# Tuning an antibody Fv against the NCK2 SH2 domain

The target is the SH2 domain of human cytoplasmic protein NCK2: WYYGNVTRHQAECALNERGVEGDFLIRDSESSPSDFSVSLKASGKNKHFKVQLVDNVYCIGQRRFHTMDELVEHYKKAPIFTSEHGEKLYLVRALQ

The starting Fv, with heavy (H:) and light (L:) chains each numbered sequentially: VH: QVQLVQSGAEVKKPGASVKVSCKASGYTFTDYYMEWVRQAPRQGLEWMGEILIDIDSTRLNQKFKDRVTMTRDTSTSTVYMELSSLRSEDTAVYYCARVDPKTLLQYWGQGTLVTVSS VL: DIVMTQTPLSLSVTPGQPASISCRSSQSLDKDDDNIYLYWYLHKPGQPPQLLIYELPNRASGVPDRFSGSGSGTDFTLKISRVEAEDVGVYYCMQVHNLLRTFGGGTKVEIK

Predicted starting complex, target first:
């Protein structure tokens, strides 16, 4: 799932060309070189989430994980995003 | 059931230190982290910082960085906040609150009044 | 430092009427994250703060649907569609930025 130094725009293109809802990738943050972003294919606008690496802890929102694998596995089972209408999005599958 | 029980009220003189305890029960202590928030008389809420229980790491409001120490004892499921070099403006109710991943500060202790007077 | 400015400072409401509380951040919330880490609390004297809204616009469990949060960028609003006597207290917004928490100054809500 790790796509490295892919930009937000490049992630959007890849998700729109090859992705279905729930397909995701992990990329380096454009604004903070030591941080990451999760890019998720959605039926409307795709979604992006910030992951900060602080003291070897991966922080997304108010959740913390010891590894990116833990983060990904958690959000396969729990919503990473909930819309105004209660629609829930999950990390389903790494973009192929 | 989640419970956070704080130590009792304290009266201190300027220049002294205070150490407030917060004992957690009803959940796995190391699965969550803890924050401290205070409210001075006729003032709003003020975030002081947090302690990550599992790795014993802290993130502090810069305002308090030099005077506050947060520690924990996993054998007693207790978090401590120590504020040193007390001033009269440190008179406040001090709350501990458990950090939930989505809801953030939903579970709070009952509060501890610290009065600093000469 | 981030400053969260709430308006009004106090609000006197006739029971059954709507109320609206504004919260403005000195900096835009994180543009790189589609979640909005903005929270609303009700604080009554002698009680711990009560969570109302988390990760805008989500309502906390047990909070009546007359409470709703909205906004984006730097401007956020808590609305109470019909104020009840139990809604009296001081309302605080809180923002998370770079894992740090900043509360607004508070808005006191009273019944006329």
């Amino acid at each position: 799932w790790y796509y490295g130094n892919v930009t937000r725009h490049q992630a959007e293109c890849a998700l729109n060309e090859r992705g279905v809802e729930g397909d995701f990738l992990i990329r380096d943050s454009e604004s903070s070189p030591s941080d990451f972003s999760v890019s998720l294919k959605a039926s409307g606008k795709n979604k992006h989430f910030k992951v900060q690496l602080v003291d070897n802890v991966y922080c997304i929102g108010q959740r913390r994980f010891h590894t990116m694998d833990e983060l990904v596995e958690h959000y396969k089972k729990a919503p990473i995003f909930t819309s105004e209408h209660g629609e829930k999005l999950y990390l389903v599958r790494a973009l192929q | 059931q989640v419970q956070l029980v704080q130590s009792g009220a304290e009266v201190k003189k300027p220049g002294a230190s205070v150490k407030v305890s917060c004992k957690a029960s009803g959940y796995t202590f190391t699965d969550y982290y803890m924050e401290w928030v205070r409210q001075a008389p006729r003032q709003g809420l003020e975030w002081m910082g947090e302690i990550l229980i599992d790795i014993d790491s802290t993130r502090l409001n810069q305002k308090f960085k030099d005077r506050v120490t947060m520690t924990r004892d996993t054998s007693t499921s207790t978090v401590y906040m120590e504020l040193s070099s007390l001033r009269s403006e440190d008179t406040a109710v001090y709350y501990c609150a458990r950090v939930d991943p989505k809801t953030l500060l939903q579970y709070w202790g009952q509060g501890t009044l610290v009065t600093v007077s000469s | 430092d981030i400053v969260m400015t709430q308006t009004p400072l106090s609000l006197s409401v006739t029971p059954g009427q709507p109320a609206s509380i504004s919260c403005r951040s000195s900096q835009s919330l994180d543009k790189d994250d589609d979640n909005i880490y903005l929270y609303w609390y009700l604080h009554k004297p002698g009680q711990p703060p009560q969570l109302l809204i988390y990760e805008l616009p989500n309502r906390a469990s047990g909070v009546p649907d007359r409470f709703s949060g909205s906004g984006s960028g730097t401007d956020f609003t808590l609305k109470i569609s019909r104020v009840e006597a139990e809604d009296v207290g001081v309302y605080y917004c809180m923002q998370v930025h770079n894992l740090l928490r900043t509360f607004g100054g508070g808005t006191k809500v009273e019944i006329k």

Every structure and binding effect described here comes from computation, and none has been measured.

## 1. L:N98D

Imagine a mutant that differs from the starting Fv only by L:N98D. How does its affinity compare?

Prediction: Slightly higher. L:N98 only grazes target K50 and Q52, whereas the aspartate forms a salt bridge with K50 and a hydrogen bond to Q52. L:D30 loses its own bridge to that lysine, which may explain why the gain is small. This mutant becomes the template, the design on which further swaps are made.

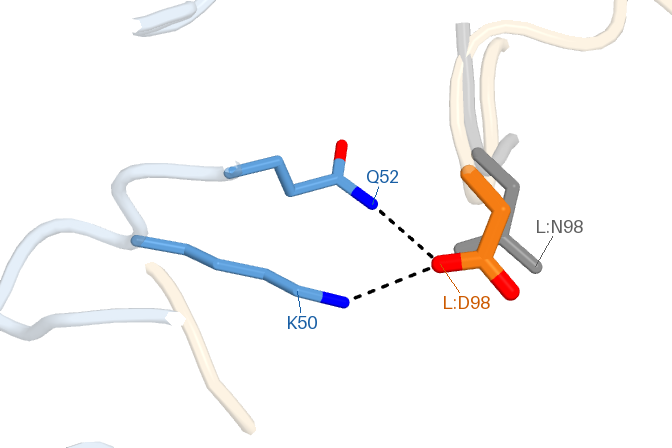
L:N98D beside target K50 and Q52, with the old side chain gray, the new one orange and target residues blue. These views use one predicted model apiece and draw its polar contacts as dashes; the discussion ignores those that don't recur across predictions.

## 2. H:Y33T and L:D34N

Suppose H:Y33T and L:D34N enter the template together. What happens to binding?

Prediction: It decreases sharply. In the template, H:Y33 lies against target R64 and hydrogen-bonds to it, while L:D34 touches target K47 and F81 and bonds to the backbone of target H48. The mutant cannot be placed reliably. Threonine may be too short to replace the ring, but this pair cannot separate the swaps.

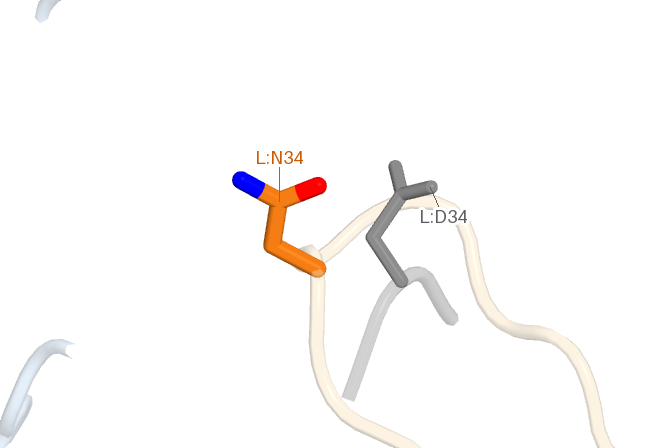
L:D34N, with the old binder laid onto the new pose and no target residue near enough to draw.

## 3. L:K31P and L:R101Q

Which word fits binding with L:K31P and L:R101Q: stronger or weaker?

Prediction: Weaker, by a wide margin. The template's L:K31 backbone hydrogen-bonds to target R8, and L:R101 bonds to target Q62. No trustworthy pose emerges for the mutant. Proline restricts the backbone and could distort CDR-L1, though the glutamine may also contribute.

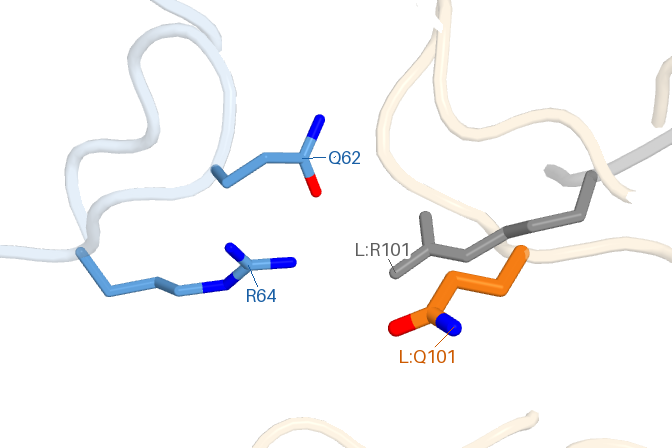
L:R101Q with target Q62 and R64.

## 4. H:T58I and L:K31P

Is H:T58I with L:K31P positive, negative or null for affinity?

Prediction: Strongly negative, most likely. H:T58 has no steady target contact to lose, yet the binding pose again becomes uncertain. The proline shared with the previous mutant is the natural suspect, although it is not tested alone.

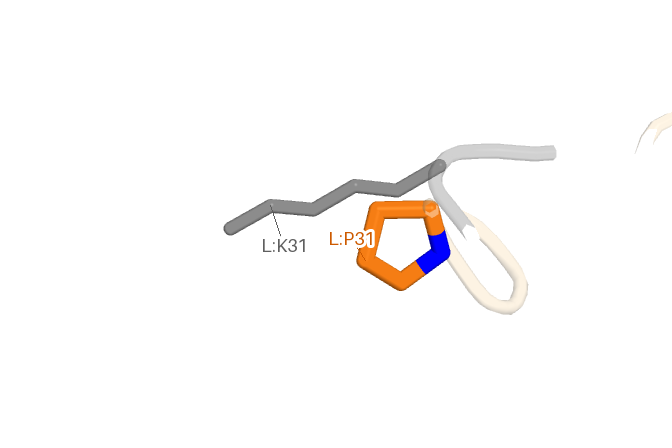
L:K31P, with no target residue close enough to show.

## 5. L:L99Q

What is the verdict on L:L99Q: tighter, looser or the same binding?

Prediction: About the same. The leucine brushes target Q52, V54, C59, G61 and Q62. Glutamine hydrogen-bonds to Q52 and the G61 backbone, and H:I55 and H:S57 reach target D55. However, L:D98 loses its bond to target Q52 and L:P57 leaves target E84. Gains and losses appear to cancel, and the template keeps leucine.

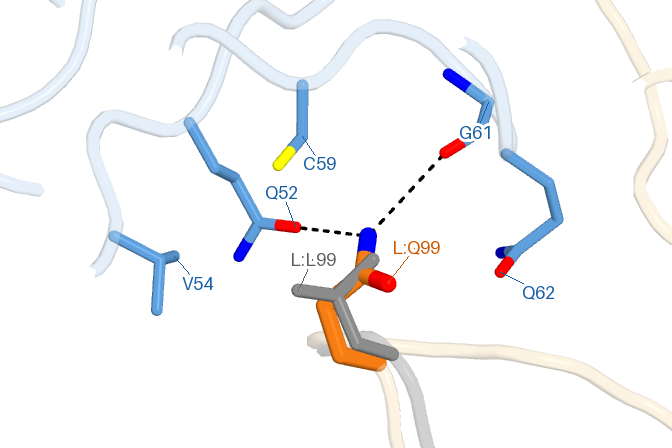
L:L99Q among target Q52, V54, C59, G61 and Q62.

## 6. H:D31E and L:D32Q

Picture the template with only H:D31E and L:D32Q added. How does its affinity compare?

Prediction: Far lower. H:D31 has no stable partner, and L:D32 only skims target S31, H48, F49 and K50. The mutant has no dependable pose, and these faint contacts do not explain so large a drop.

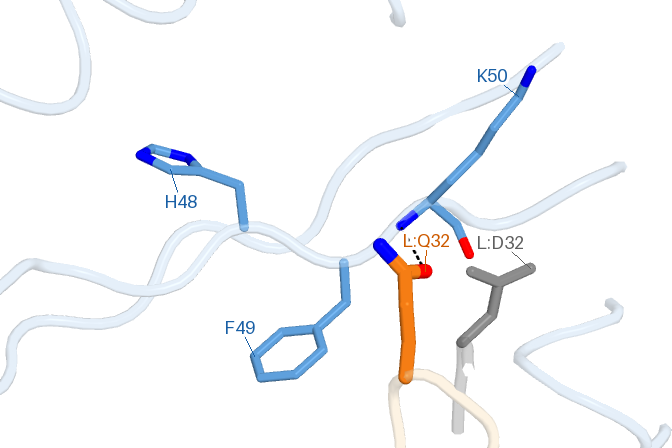
L:D32Q near target H48, F49 and K50, with the old binder laid onto the new pose.

## 7. L:D32Y and L:D98F

What happens to binding when L:D32Y and L:D98F are introduced?

Prediction: It falls steeply. L:D32 touches the target only lightly, but L:D98 holds target K50 and Q52 through polar bonds that phenylalanine cannot make. That loss is a plausible cause, though with paired swaps and an unresolved pose it remains an inference.

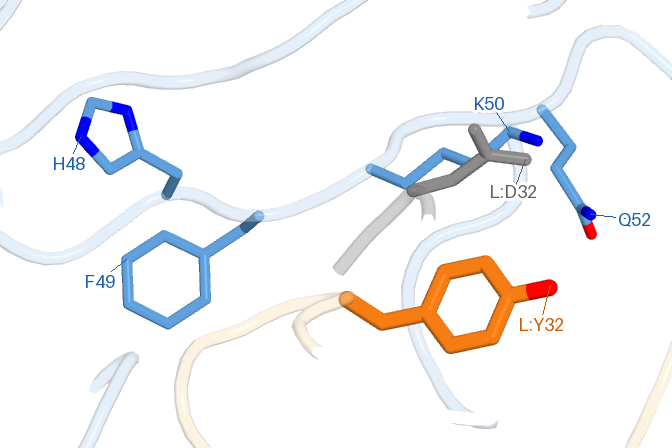
L:D32Y near target H48, F49, K50 and Q52, with the old binder overlaid on the new pose.

## 8. H:P101S and L:N35W

Does the mutant carrying H:P101S and L:N35W bind more strongly or more weakly?

Prediction: Much more weakly. In the template, H:P101 rests on target R63, while L:N35 sits against target F49 and hydrogen-bonds to the backbone of target I80. The mutant finds no convincing placement. Tryptophan may crowd a site suited to a small amide, and serine may loosen CDR-H3.

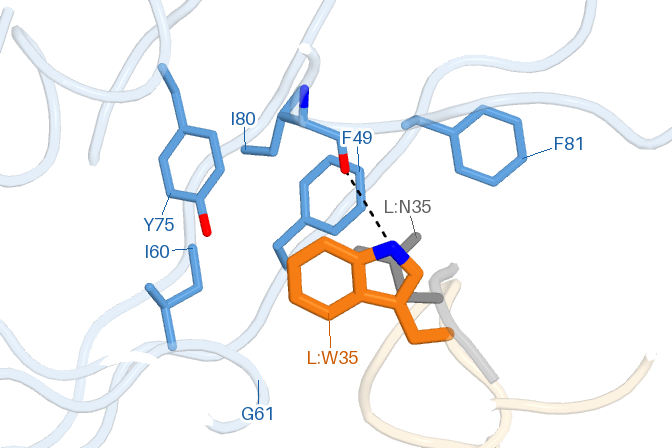
L:N35W with target F49, I60, G61, Y75, I80 and F81.

## 9. L:N58R

How would you rate L:N58R for affinity: positive, negative or null?

Prediction: Null, most likely. L:N58 has no lasting contact, while arginine reaches target T82 with a hydrogen bond. Elsewhere, H:Y33 and L:Y37 lose hydrogen bonds, and H:R59 and L:R101 come close to the similarly charged target R64. These costs may offset the new bond, and the template still carries only L:N98D.

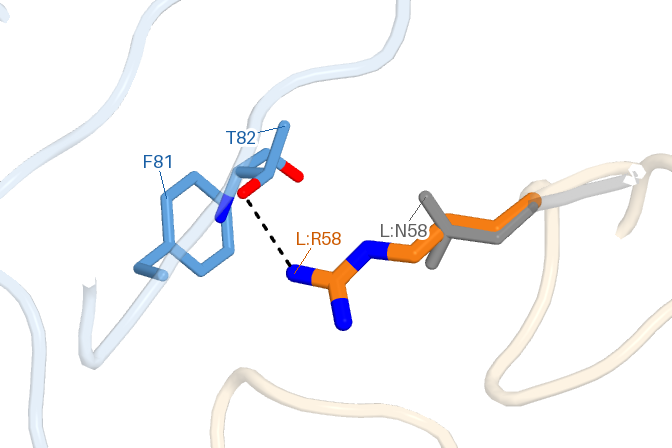
L:N58R beside target F81 and T82.

## 10. H:P101E and L:R101S

Tighter, looser or the same: how does the template bind after H:P101E and L:R101S?

Prediction: Tighter. The glutamate keeps proline's packing against target R63, adds a salt bridge to it, and hydrogen-bonds to target H74 and Y75. The serine gives up arginine's bond to target Q62, against which L:V96 now settles, while H:Y33 and L:Y37 lose hydrogen bonds. Both swaps make the binder less positive, which may suit the target's R63 and R64, so neither earns sole credit. This mutant becomes the template.

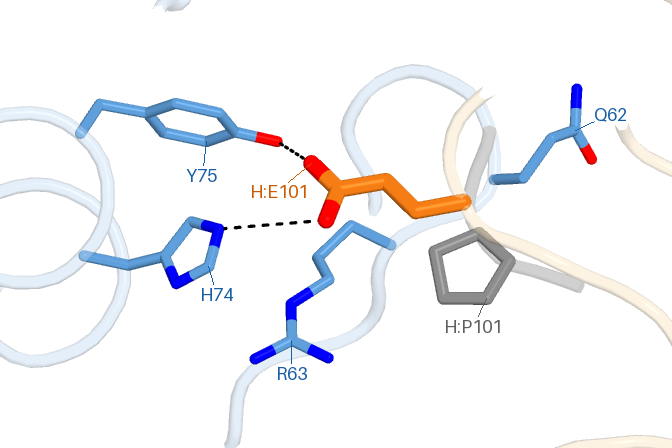
H:P101E with target Q62, R63, H74 and Y75.

## 11. H:E101P and L:D98N

Imagine restoring two starting residues through H:E101P and L:D98N. How does affinity compare with the template's?

Prediction: Lower. Proline still leans on target R63 but lacks the glutamate's salt bridge and hydrogen bonds. Asparagine reduces the bonds with target K50 and Q52 to glancing contact. Either loss could matter, and new packing by H:L52, H:I55 and L:D32 apparently does not compensate. The template stands.

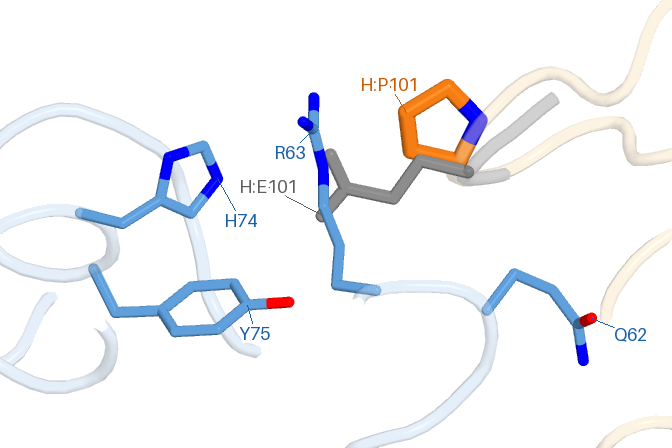
H:E101P with target Q62, R63, H74 and Y75.

## 12. L:V96Y and L:L99Y

If L:V96Y and L:L99Y go into CDR-L3, what happens to binding?

Prediction: It decreases. L:V96 packs against target Q62, and L:L99 against target V54 and C59. The tyrosines add hydrogen bonds, L:Y96 to target R64 and L:Y99 to the target backbone at C59 and G61. However, L:D98 loses its hold on target K50 and Q52, suggesting that the added bulk displaces a useful neighbor.

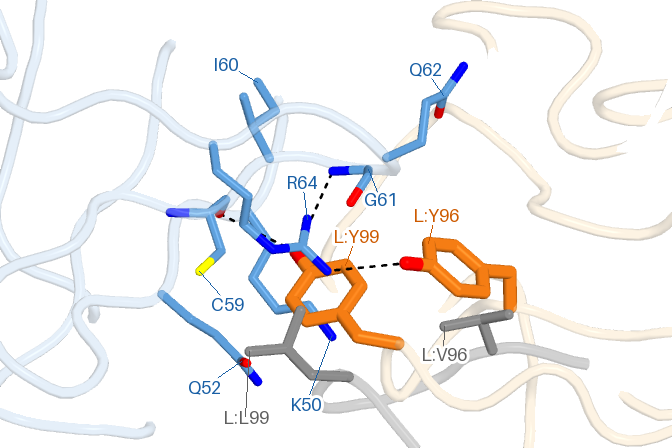
L:V96Y and L:L99Y among target K50, Q52, C59, G61, Q62 and R64.

## 13. L:K31D and L:D34N

Is binding stronger or weaker with L:K31D and L:D34N?

Prediction: Neither; about equal. Where L:K31 grazes target R8, the aspartate makes a backbone hydrogen bond. L:N34 preserves the packing against target K47 and the bonds to the target H48 backbone, which need no negative charge, and also touches target F81. This tolerance points toward H:Y33T as the likelier problem in mutant 2. The template is unchanged.

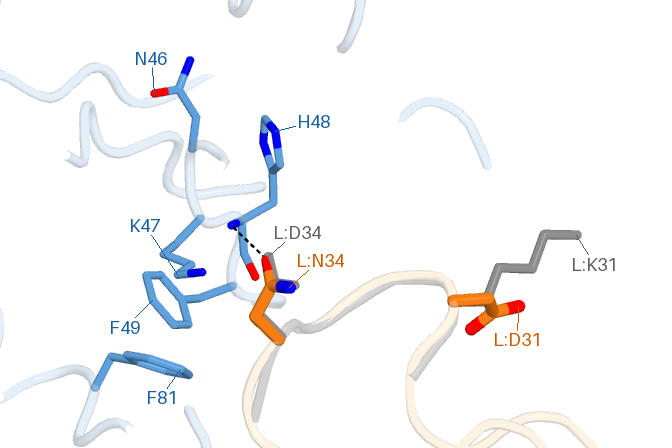
L:K31D and L:D34N with target N46, K47, H48, F49 and F81.

## 14. L:D34Y and L:H97Y

Do L:D34Y and L:H97Y rate as positive, negative or null for affinity?

Prediction: Very negative, most likely. L:D34 fits against the target backbone at H48, whereas L:H97 hardly reaches target K50. The mutant yields no reliable pose. A ring may not fit where aspartate and asparagine both do, but L:H97Y could share the blame.

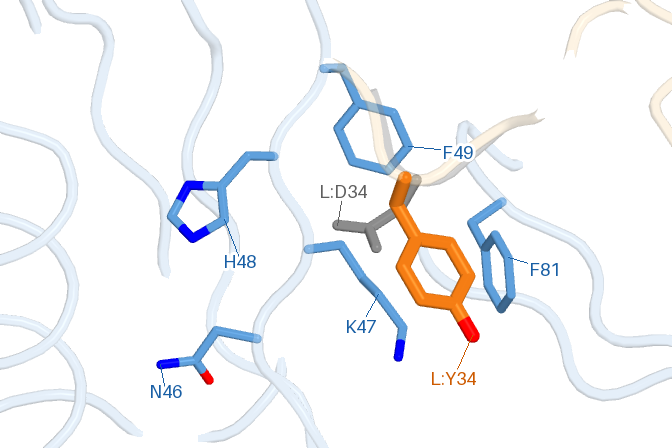
L:D34Y with target N46, K47, H48, F49 and F81.

## 15. H:E101P and L:D32Y

What is your verdict on H:E101P with L:D32Y: tighter, looser or the same?

Prediction: Tighter. Proline gives up the bonds to target R63, H74 and Y75 and rests on target R64 instead. L:Y32, like the aspartate before it, only brushes target H48 and K50, so local contacts do not explain the gain. A shifted fit may: H:Y33 now bonds to the target Q62 backbone, H:L52 meets target V57, and H:D54 bonds to target H66. The result also casts suspicion on L:D98F in mutant 7. This mutant becomes the template.

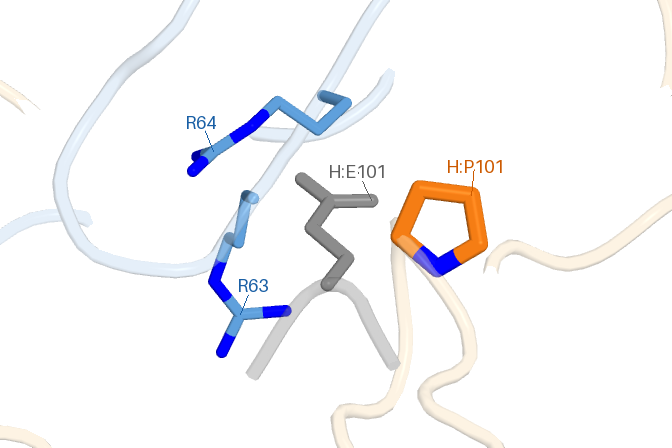
H:E101P beside target R63 and R64, with the old binder laid onto the new pose.

## What this target wants

Mutant 15 is the best design, predicted to bind far better than the start, from which it differs by L:D32Y, L:N98D and L:R101S: VH: QVQLVQSGAEVKKPGASVKVSCKASGYTFTDYYMEWVRQAPRQGLEWMGEILIDIDSTRLNQKFKDRVTMTRDTSTSTVYMELSSLRSEDTAVYYCARVDPKTLLQYWGQGTLVTVSS VL: DIVMTQTPLSLSVTPGQPASISCRSSQSLDKYDDNIYLYWYLHKPGQPPQLLIYELPNRASGVPDRFSGSGSGTDFTLKISRVEAEDVGVYYCMQVHDLLSTFGGGTKVEIK

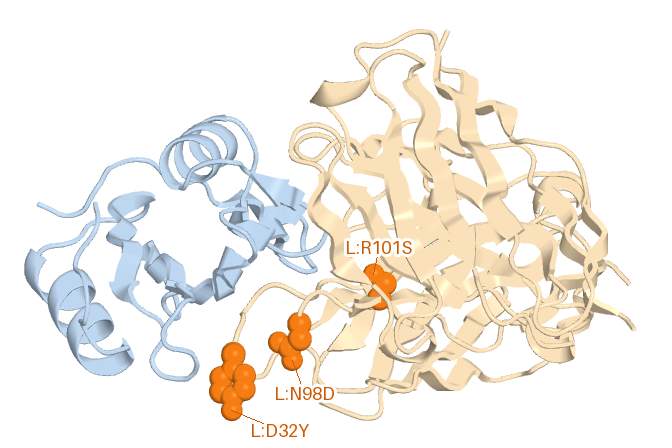
The final complex, with the target pale blue, the binder pale orange and side chains that differ from the start as orange spheres.

The predictions favor compact polar residues at L:33 to L:35, which lie against target K47, F49 and K50 and bond to the target backbone. They also favor modest hydrophobic side chains at L:96 and L:99, near target C59, G61 and Q62, although glutamine is tolerated at L:99.

In the final model, target R63 and R64 pair with the acids L:E55 and H:E50 and are flanked by H:Y33, H:P101 and H:L104, while H:K102 pairs with target E70. An acid at H:101 is not required. Aspartate is slightly favored over asparagine at L:98, though its salt bridge is absent from the final interface. Tyrosine at L:32 and serine at L:101 are favored in combination with other swaps.

The predictions argue against proline at L:31, glutamine at L:32, a smaller residue at H:33, and aromatic bulk at L:34, L:35 or L:96 to L:99. Each of these cautions rests on paired swaps, so the blame on any single residue is provisional.